# Design review: a 73-residue minibinder against a DUF1257 domain-containing protein

The target is a DUF1257 domain-containing protein from unclassified Synechococcus.

Target sequence: MFDKAGIQTVSHLSILPTALTDLDRLASVLVAQGYRVEREGRLIGFAGESLRFDLKATSCAGIHFAWRRSASGPQLELIADLERQGASDTYQPRLQRILRLYALSQALDEVEASPALKDVCAC

Starting binder, the first baseline: SARFRIKNKDNVEAWLDDDGTVRYRINGKTYRYTMEQLMDLILEKMEEGDEELLMILMMIYIAAMRLRRRRRQ

Predicted complex (target, then binder):
């Protein structure tokens, strides 16, 4: 079932495409940000509907995020309760910070694997 | 503190102080950040698109992280 924007919606949960592909990197970012991380489980919606996730993160304040691998490619999909969590003042800022830290982690690994660091000299 | 420089960039110097903070000097201006503050600065610069400054900051961050890990072991 898709809405007007092509976003898959299963009852009270929305399936949103992302550009993320590396589940282990995402998990590492989440742990470093203080989230409790769980692998391979099911999200239970308000009405009892359920979706499998490959990764779930929960903050101490009760905000949670979940992702699963797309069936059609290497991308991860965000499983979101946009009606409840998406209205929180902190949901979007927390998600954006996670995505930015993921991108930073990838960029830092690329720099570290490159010859660029041979230009750094201890004095 | 431990000093490090970037080859072929005479205007850039950096230090990892004994308390774990990073200082760096670019074009005569000196800045001081914790590792977390430096990470936040790098995130900000990723959005601004200054690729040269971003690369310099990332190299400083990685070098400081490597040295900090050695001090903890």
């Amino acid at each position: 079932m898709f809405d007007k924007a092509g976003i898959q919606t299963v009852s009270h949960l929305s399936i949103l495409p992302t550009a993320l592909t590396d589940l282990d990197r995402l998990a590492s970012v989440l742990v470093a940000q203080g989230y409790r991380v769980e692998r391979e489980g099911r999200l239970i919606g308000f009405a009892g509907e359920s979706l499998r996730f490959d990764l779930k993160a929960t903050s101490c304040a009760g905000i949670h995020f979940a992702w699963r691998r797309s069936a059609s490619g290497p991308q991860l999909e965000l499983i979101a309760d946009l009606e409840r969590q998406g209205a929180s003042d902190t949901y979007q800022p927390r998600l954006q910070r996670i995505l930015r830290l993921y991108a930073l982690s990838q960029a830092l690994d690329e720099v570290e694997a490159s010859p660029a660091l041979k230009d750094v000299c201890a004095c | 503190s431990a000093r490090f420089r970037i080859k072929n960039k005479d205007n850039v110097e950096a230090w990892l102080d004994d308390d774990g903070t990073v200082r760096y000097r670019i074009n005569g201006k000196t800045y001081r950040y914790t590792m977390e503050q430096l990470m936040d600065l790098i995130l900000e610069k990723m959005e601004e698109g200054d690729e040269e400054l971003l690369m310099i900051l990332m190299m400083i961050y990685i070098a400081a992280m490597r040295l900090r890990r050695r001090r903890r072991q």

No experiment informs this review: the structures and the binding effects are all computational predictions.

## 1. K7E/E47Y

This design edits the binder at Lys7, in a loop, and Glu47, on helix 1. The predicted effect is negative, so the baseline stays as it is. In the baseline, Lys7 pairs backbone to backbone with the target's Asp119, and Glu47 forms a salt bridge with the target's Arg100. Glu7 loses the backbone pairing and rests against the target's Lys118 instead. Tyr47 still touches Arg100 but, being uncharged, cannot keep the salt bridge. The two losses arrive together, so neither can be blamed alone.

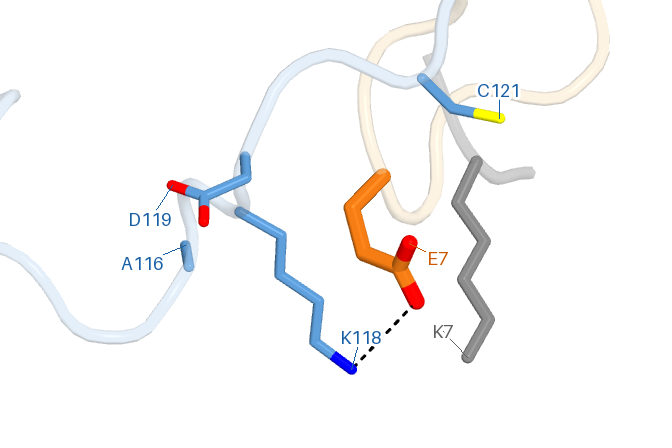
Close-up of K7E, with the old side chain in gray, the new one in orange and the target's Ala116, Lys118, Asp119 and Cys121 in blue. Each close-up shows one of several predicted models, with close polar atoms joined by dashes; the discussion ignores those that don't recur across predictions.

## 2. R3F/F4Y/M58S/R66Q

Two edits fall on strand 1 (positions 3 and 4) and two on helix 2 (58 and 66). The predicted effect is strongly negative, and the baseline is kept. Before the edits, binder Arg3 pairs through its backbone with the target's Cys123, Phe4 covers Val120, Met58 sits among Ala107, Leu108 and Val111, and Arg66 forms a salt bridge with Glu112. The edited design has no reliable predicted binding pose, so its new contacts cannot be read. A plausible contributor is Ser58, which is small and polar where the target is greasy.

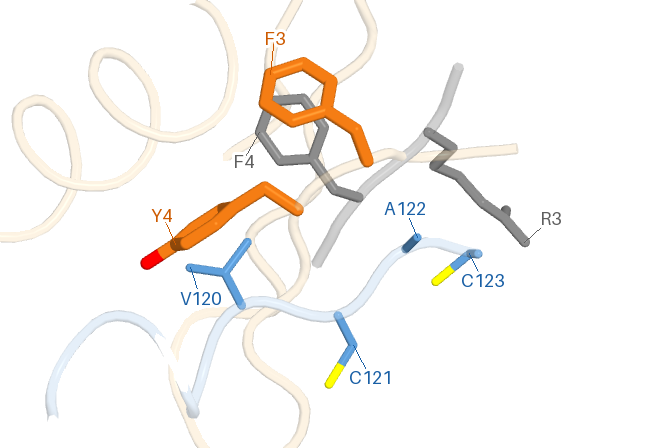
Close-up of R3F and F4Y, laid onto the earlier design's pose, near the target's Val120, Cys121, Ala122 and Cys123.

## 3. Y61H/I62M

Both edits are neighbors on the binder's helix 2. The predicted effect is strongly negative; the baseline does not move. Tyr61 starts out against the target's Leu108, while Ile62 touches Leu108, Val111, Glu112 and Leu117. With His61 and Met62, the model no longer settles on a dependable pose. Histidine is more polar than tyrosine, which may suit Leu108 less well, but Met62 is still hydrophobic and the contacts do not say which edit matters more.

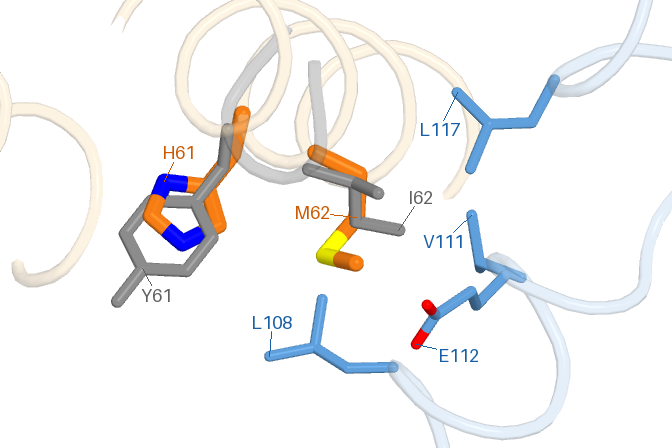
Close-up of Y61H and I62M beside the target's Leu108, Val111, Glu112 and Leu117.

## 4. R5D/L43M/M55L/R66L

This design edits strand 1 at Arg5, helix 1 at Leu43, and helix 2 at Met55 and Arg66. The predicted effect is strongly negative, leaving the baseline in place. Arg5 pairs by backbone with the target's Cys121; Leu43 touches Arg100, Leu101 and Leu104, and its backbone hydrogen-bonds to Arg100; Met55 meets Val111; Arg66 bridges to Glu112. Again there is no trustworthy pose to compare. The R66L edit removes the positive charge facing Glu112, a likely cost, though four edits at once hide each one's share.

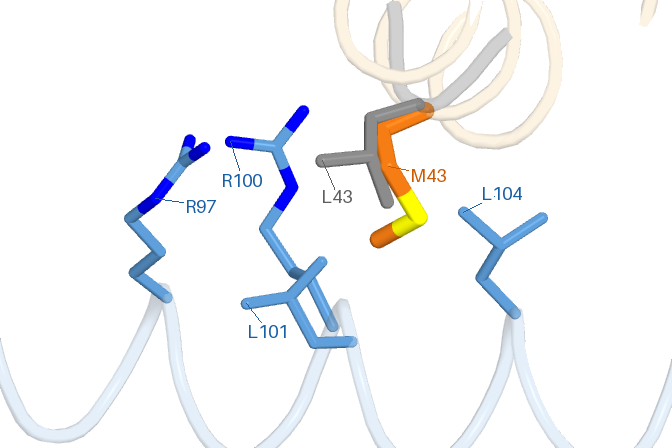
Close-up of L43M, laid onto the earlier design's pose, near the target's Arg97, Arg100, Leu101 and Leu104.

## 5. E44D/A63M

Here Glu44 on helix 1 becomes aspartate and Ala63 on helix 2 becomes methionine. The predicted effect is positive, and this design becomes the new baseline. Glu44 had only a slight contact with the target's Arg100, whereas Asp44 forms a salt bridge with it. Ala63 had little reach toward Val120, and the larger, hydrophobic Met63 now covers it. Binder Met59 gives up its own contact with Val120. Both edits add a contact that fits the target's chemistry, but they are not tested separately.

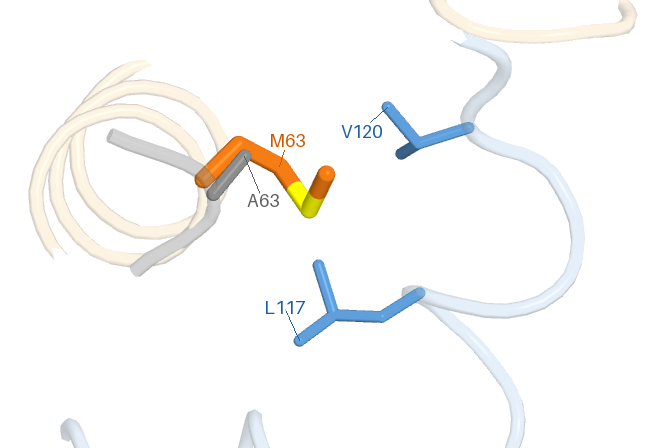
Close-up of A63M beside the target's Leu117 and Val120.

## 6. L43I/E47L/I62L/R66E

Starting from the new baseline, two edits sit on helix 1 (43 and 47) and two on helix 2 (62 and 66). The predicted effect is strongly negative, so the baseline stands. Ile43 loses the backbone hydrogen bond to the target's Arg100 and the contact with Leu101. Leu47 and Glu66 make no lasting contact, ending the salt bridges with Arg100 and Glu112, and Asp44's bridge to Arg100 goes too. Leu62 keeps its neighbors and adds Leu117, while binder Glu36 gains a bridge to Arg97. Glu66 probably hurts because it places a negative charge near the negative Glu112.

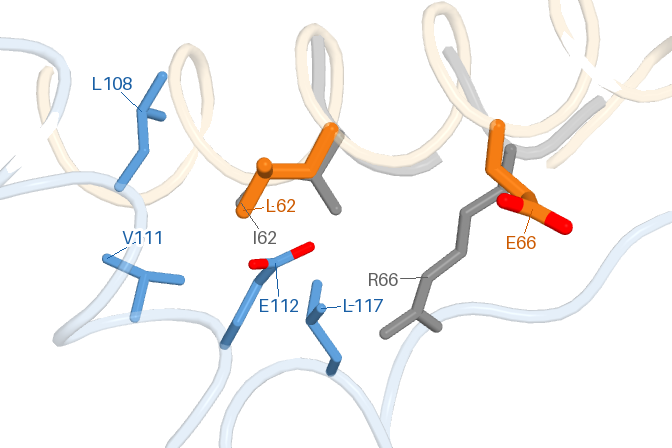
Close-up of I62L and R66E beside the target's Leu108, Val111, Glu112 and Leu117.

## 7. L43Y/I62Y

Both edits put tyrosine in place of a compact hydrophobic residue, one on each binder helix. The predicted effect is strongly negative, and the baseline is unchanged. In the baseline, Leu43 lies against the target's Arg100, Leu101 and Leu104, and Ile62 against Leu108, Val111 and Glu112. No reliable pose survives the pair of edits. Tyrosine's larger ring may simply not fit in one or both places.

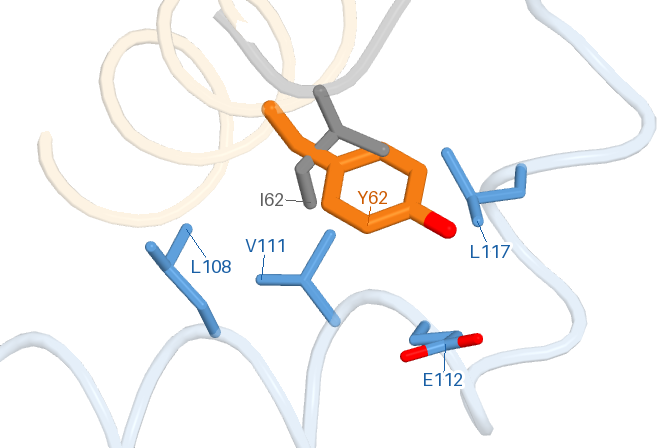
Close-up of I62Y beside the target's Leu108, Val111, Glu112 and Leu117.

## 8. F4L/K7P/M58L/I62T

The edits cover strand 1 (position 4), the loop (7) and helix 2 (58 and 62). The predicted effect is negative, and the baseline carries on. Leu4 loses the target's Val120. Pro7 touches Ala116, Leu117 and Val120 but drops the backbone pairing with Asp119, and the pairings of binder Arg3 with Cys123 and Arg5 with Cys121 vanish as well. Leu58 keeps all of Met58's contacts; Thr62 trades Leu108 and Val111 for Leu117. Arg66 gains side-chain hydrogen bonds to the backbone of Leu117 and Val120, which evidently do not compensate. Proline lacks a backbone N–H, so it may well disturb the strand pairing.

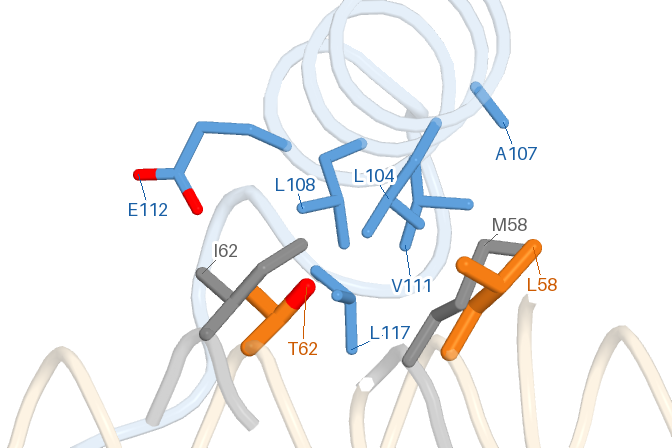
Close-up of M58L and I62T among the target's Leu104, Ala107, Leu108, Val111, Glu112 and Leu117.

## 9. R3K/R5Q/K7R/M63F

Three edits run along the binder's strand 1 and the loop after it; the fourth is on helix 2. The predicted effect is neutral, so the baseline is retained. Lys3, Gln5 and Arg7 preserve the backbone pairings with the target's Cys123, Cys121 and Asp119. Phe63 still covers Val120, and Met59 touches it again. The likely reason for so little change is that the backbone does most of the work along this edge, while position 63 keeps a large hydrophobic side chain.

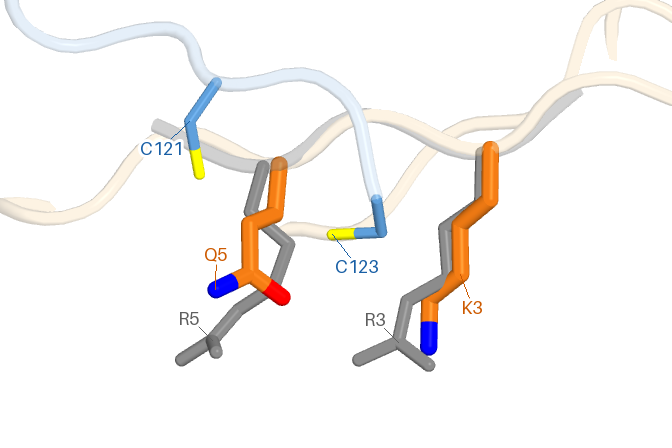
Close-up of R3K and R5Q beside the target's Cys121 and Cys123.

## 10. F4M/M58V

This design edits strand 1 at Phe4 and helix 2 at Met58. The predicted effect is strongly negative; the baseline remains. Met4 leaves the target's Val120 for slight contact with Cys121 and Ala122. Val58 keeps Val111 but loses Ala107 and Leu108, as might be expected of a shorter side chain. Binder Met59 and Leu67 gain contacts with Val120 and Ala122, while Arg3 loses its side-chain contact with Cys123. The design does not separate the two edits.

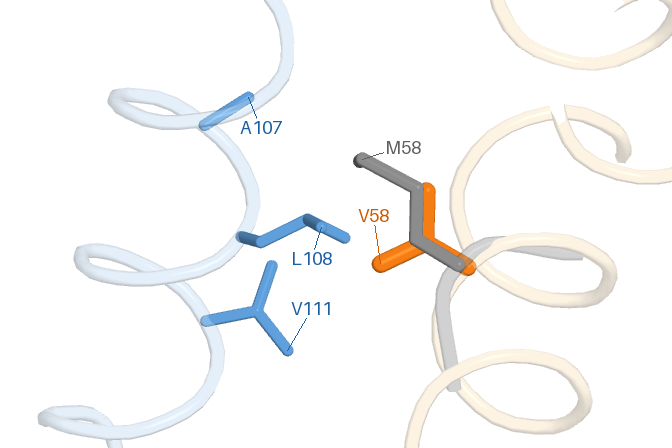
Close-up of M58V beside the target's Ala107, Leu108 and Val111.

## 11. R5M/M46G

One edit is on strand 1, the other on helix 1. The predicted effect is strongly negative, and the baseline holds. Met5 keeps both the backbone pairing with the target's Cys121 and the contact with Cys123. Gly46, by contrast, has no side chain with which to replace Met46's contacts with Ala103 and Leu104, and Met58 loses Ala107. The contacts therefore point toward M46G, without proving it.

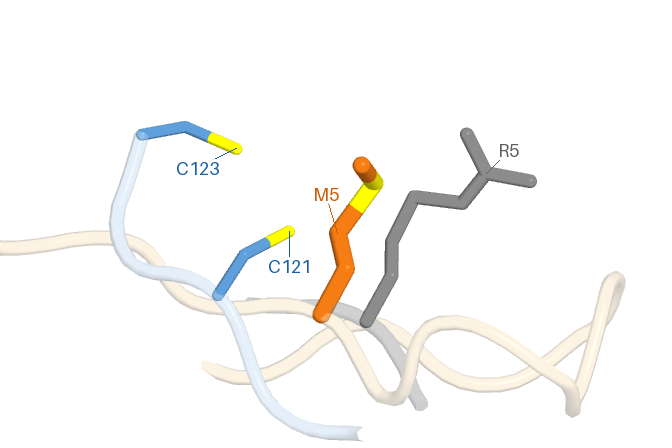
Close-up of R5M beside the target's Cys121 and Cys123.

## 12. R3H/R5K/L43F/E47I

Two edits are on strand 1 and two on helix 1. The predicted effect is strongly negative, so the baseline is not replaced. His3 and Lys5 keep their backbone pairings and their contacts with the target's Cys123. On helix 1, Phe43 holds on to Arg100 only, losing Leu101, Leu104 and the backbone hydrogen bond. Ile47 is uncharged and gives up the salt bridge with Arg100. Glu36 picks up a bridge to Arg97. The visible losses are all on helix 1, which makes those edits the likelier problem.

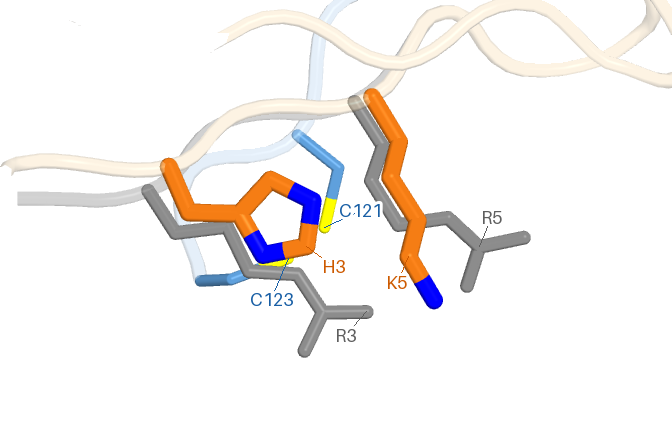
Close-up of R3H and R5K beside the target's Cys121 and Cys123.

## 13. F4M/R5K

Both edits are adjacent on the binder's strand 1. The predicted effect is neutral, and the baseline stays put. Met4 again swaps the target's Val120 for light contact with Cys121 and Ala122, and Lys5 keeps the backbone pairing with Cys121. Met59 and Leu67 gain Val120 and Ala122, while Arg3 loses its contact with Cys123. These shifts also appear alongside F4M/M58V, so M58V is the stronger suspect in that design, unless R5K offsets a cost of F4M here.

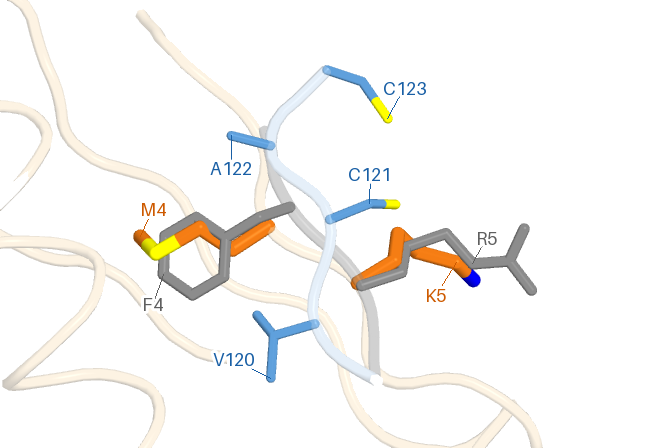
Close-up of F4M and R5K near the target's Val120, Cys121, Ala122 and Cys123.

## 14. I42W/M59L

Ile42 on helix 1 becomes tryptophan and Met59 on helix 2 becomes leucine. The predicted effect is strongly negative, and the baseline survives. Trp42 still touches the target's Leu104, and Leu59 keeps Ala116 and Leu117 while adding Val120. The loss is next door: binder Met46 no longer reaches Ala103 or Leu104. Tryptophan's bulk may be what displaces it.

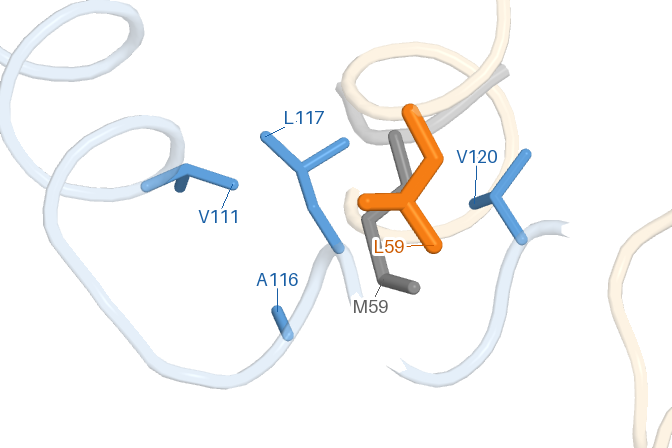
Close-up of M59L beside the target's Val111, Ala116, Leu117 and Val120.

## 15. D40Q/D44L

Both edits remove a negative charge from the binder's helix 1. The predicted effect is strongly negative, and the baseline persists. Asp40 bridges to the target's Arg97 and Asp44 to Arg100. Gln40 makes only a faint contact with Arg97, Leu44 makes none that lasts, and Leu43 loses its backbone hydrogen bond to Arg100. Losing two charge pairs with arginine is the likely reason.

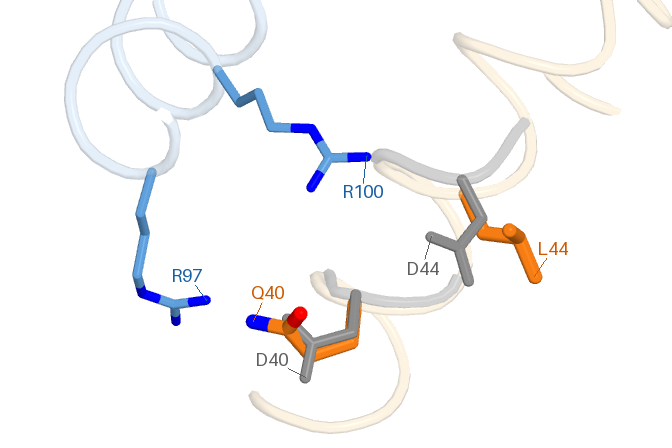
Close-up of D40Q and D44L beside the target's Arg97 and Arg100.

## 16. N8M/M39I/I42M/M58L

One edit is in the loop, two are on helix 1 and one is on helix 2. The predicted effect is positive, and this design replaces the baseline. Met42 keeps the target's Leu104, and Leu58 keeps Ala107, Leu108 and Val111. Ile39 has weaker contact with Leu101 and Leu104 than Met39 had, and Met8 has no lasting contact. Binder Ile6 gains Val120. These contacts do not clearly explain the improvement, and no single edit can claim it.

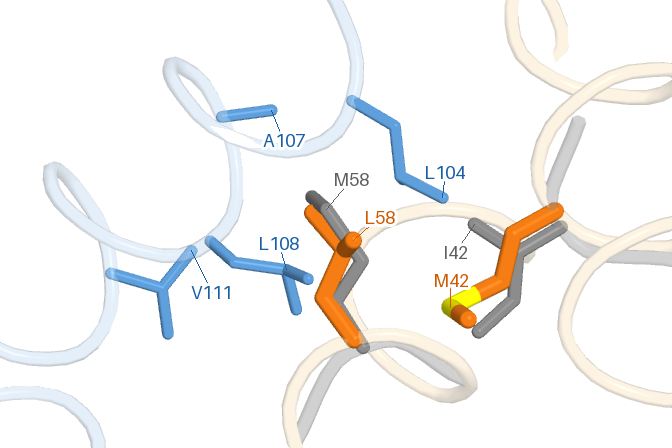
Close-up of I42M and M58L beside the target's Leu104, Ala107, Leu108 and Val111.

## The final design

The last baseline is the best design overall, with a large predicted gain over the start. It carries N8M, M39I, I42M, E44D, M58L and A63M.

Final binder: SARFRIKMKDNVEAWLDDDGTVRYRINGKTYRYTMEQLIDLMLDKMEEGDEELLMILLMIYIMAMRLRRRRRQ

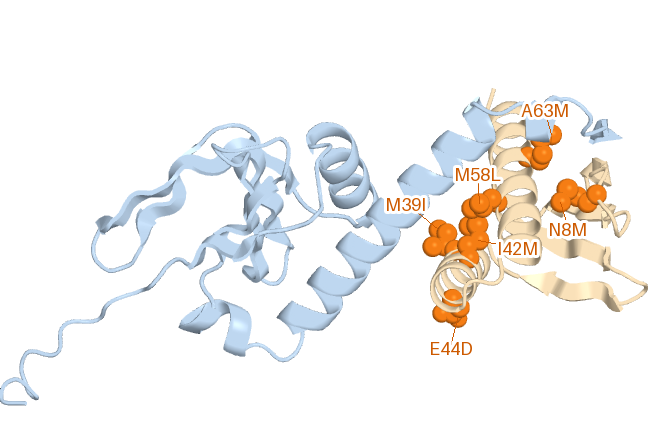
The whole final complex, with the target in pale blue, the binder in pale orange and the side chains that differ from the start as orange spheres.

## What this target wants from a binder

The predictions favor acids on helix 1 facing the target's arginines: Asp40 toward Arg97, and Asp44 and Glu47 toward Arg100. Every design that removes one of these charges does worse, though always with other edits present.

Between them, Leu43 is best left alone. Met, Ile, Tyr and Phe all appear there in strongly negative designs, again never by themselves. Met46 should keep a side chain that reaches Ala103 and Leu104; glycine is a poor choice, and tryptophan at position 42 is risky.

Helix 2 needs hydrophobic side chains at 58, 62 and 63. Position 58 accepts Met or Leu, while Ser and Val occur only in failing designs. Ile62 has no successful replacement so far. Position 63 favors a large group, Met or Phe, over Val120. Arg66 should stay positive, opposite Glu112.

Strand 1 mainly needs its backbone pairing with Cys121 and Cys123. Lys at 3, and Gln or Lys at 5, are tolerated in neutral designs. At loop position 7, Lys or Arg keeps the pairing with Asp119; Glu and Pro lose it and are best avoided.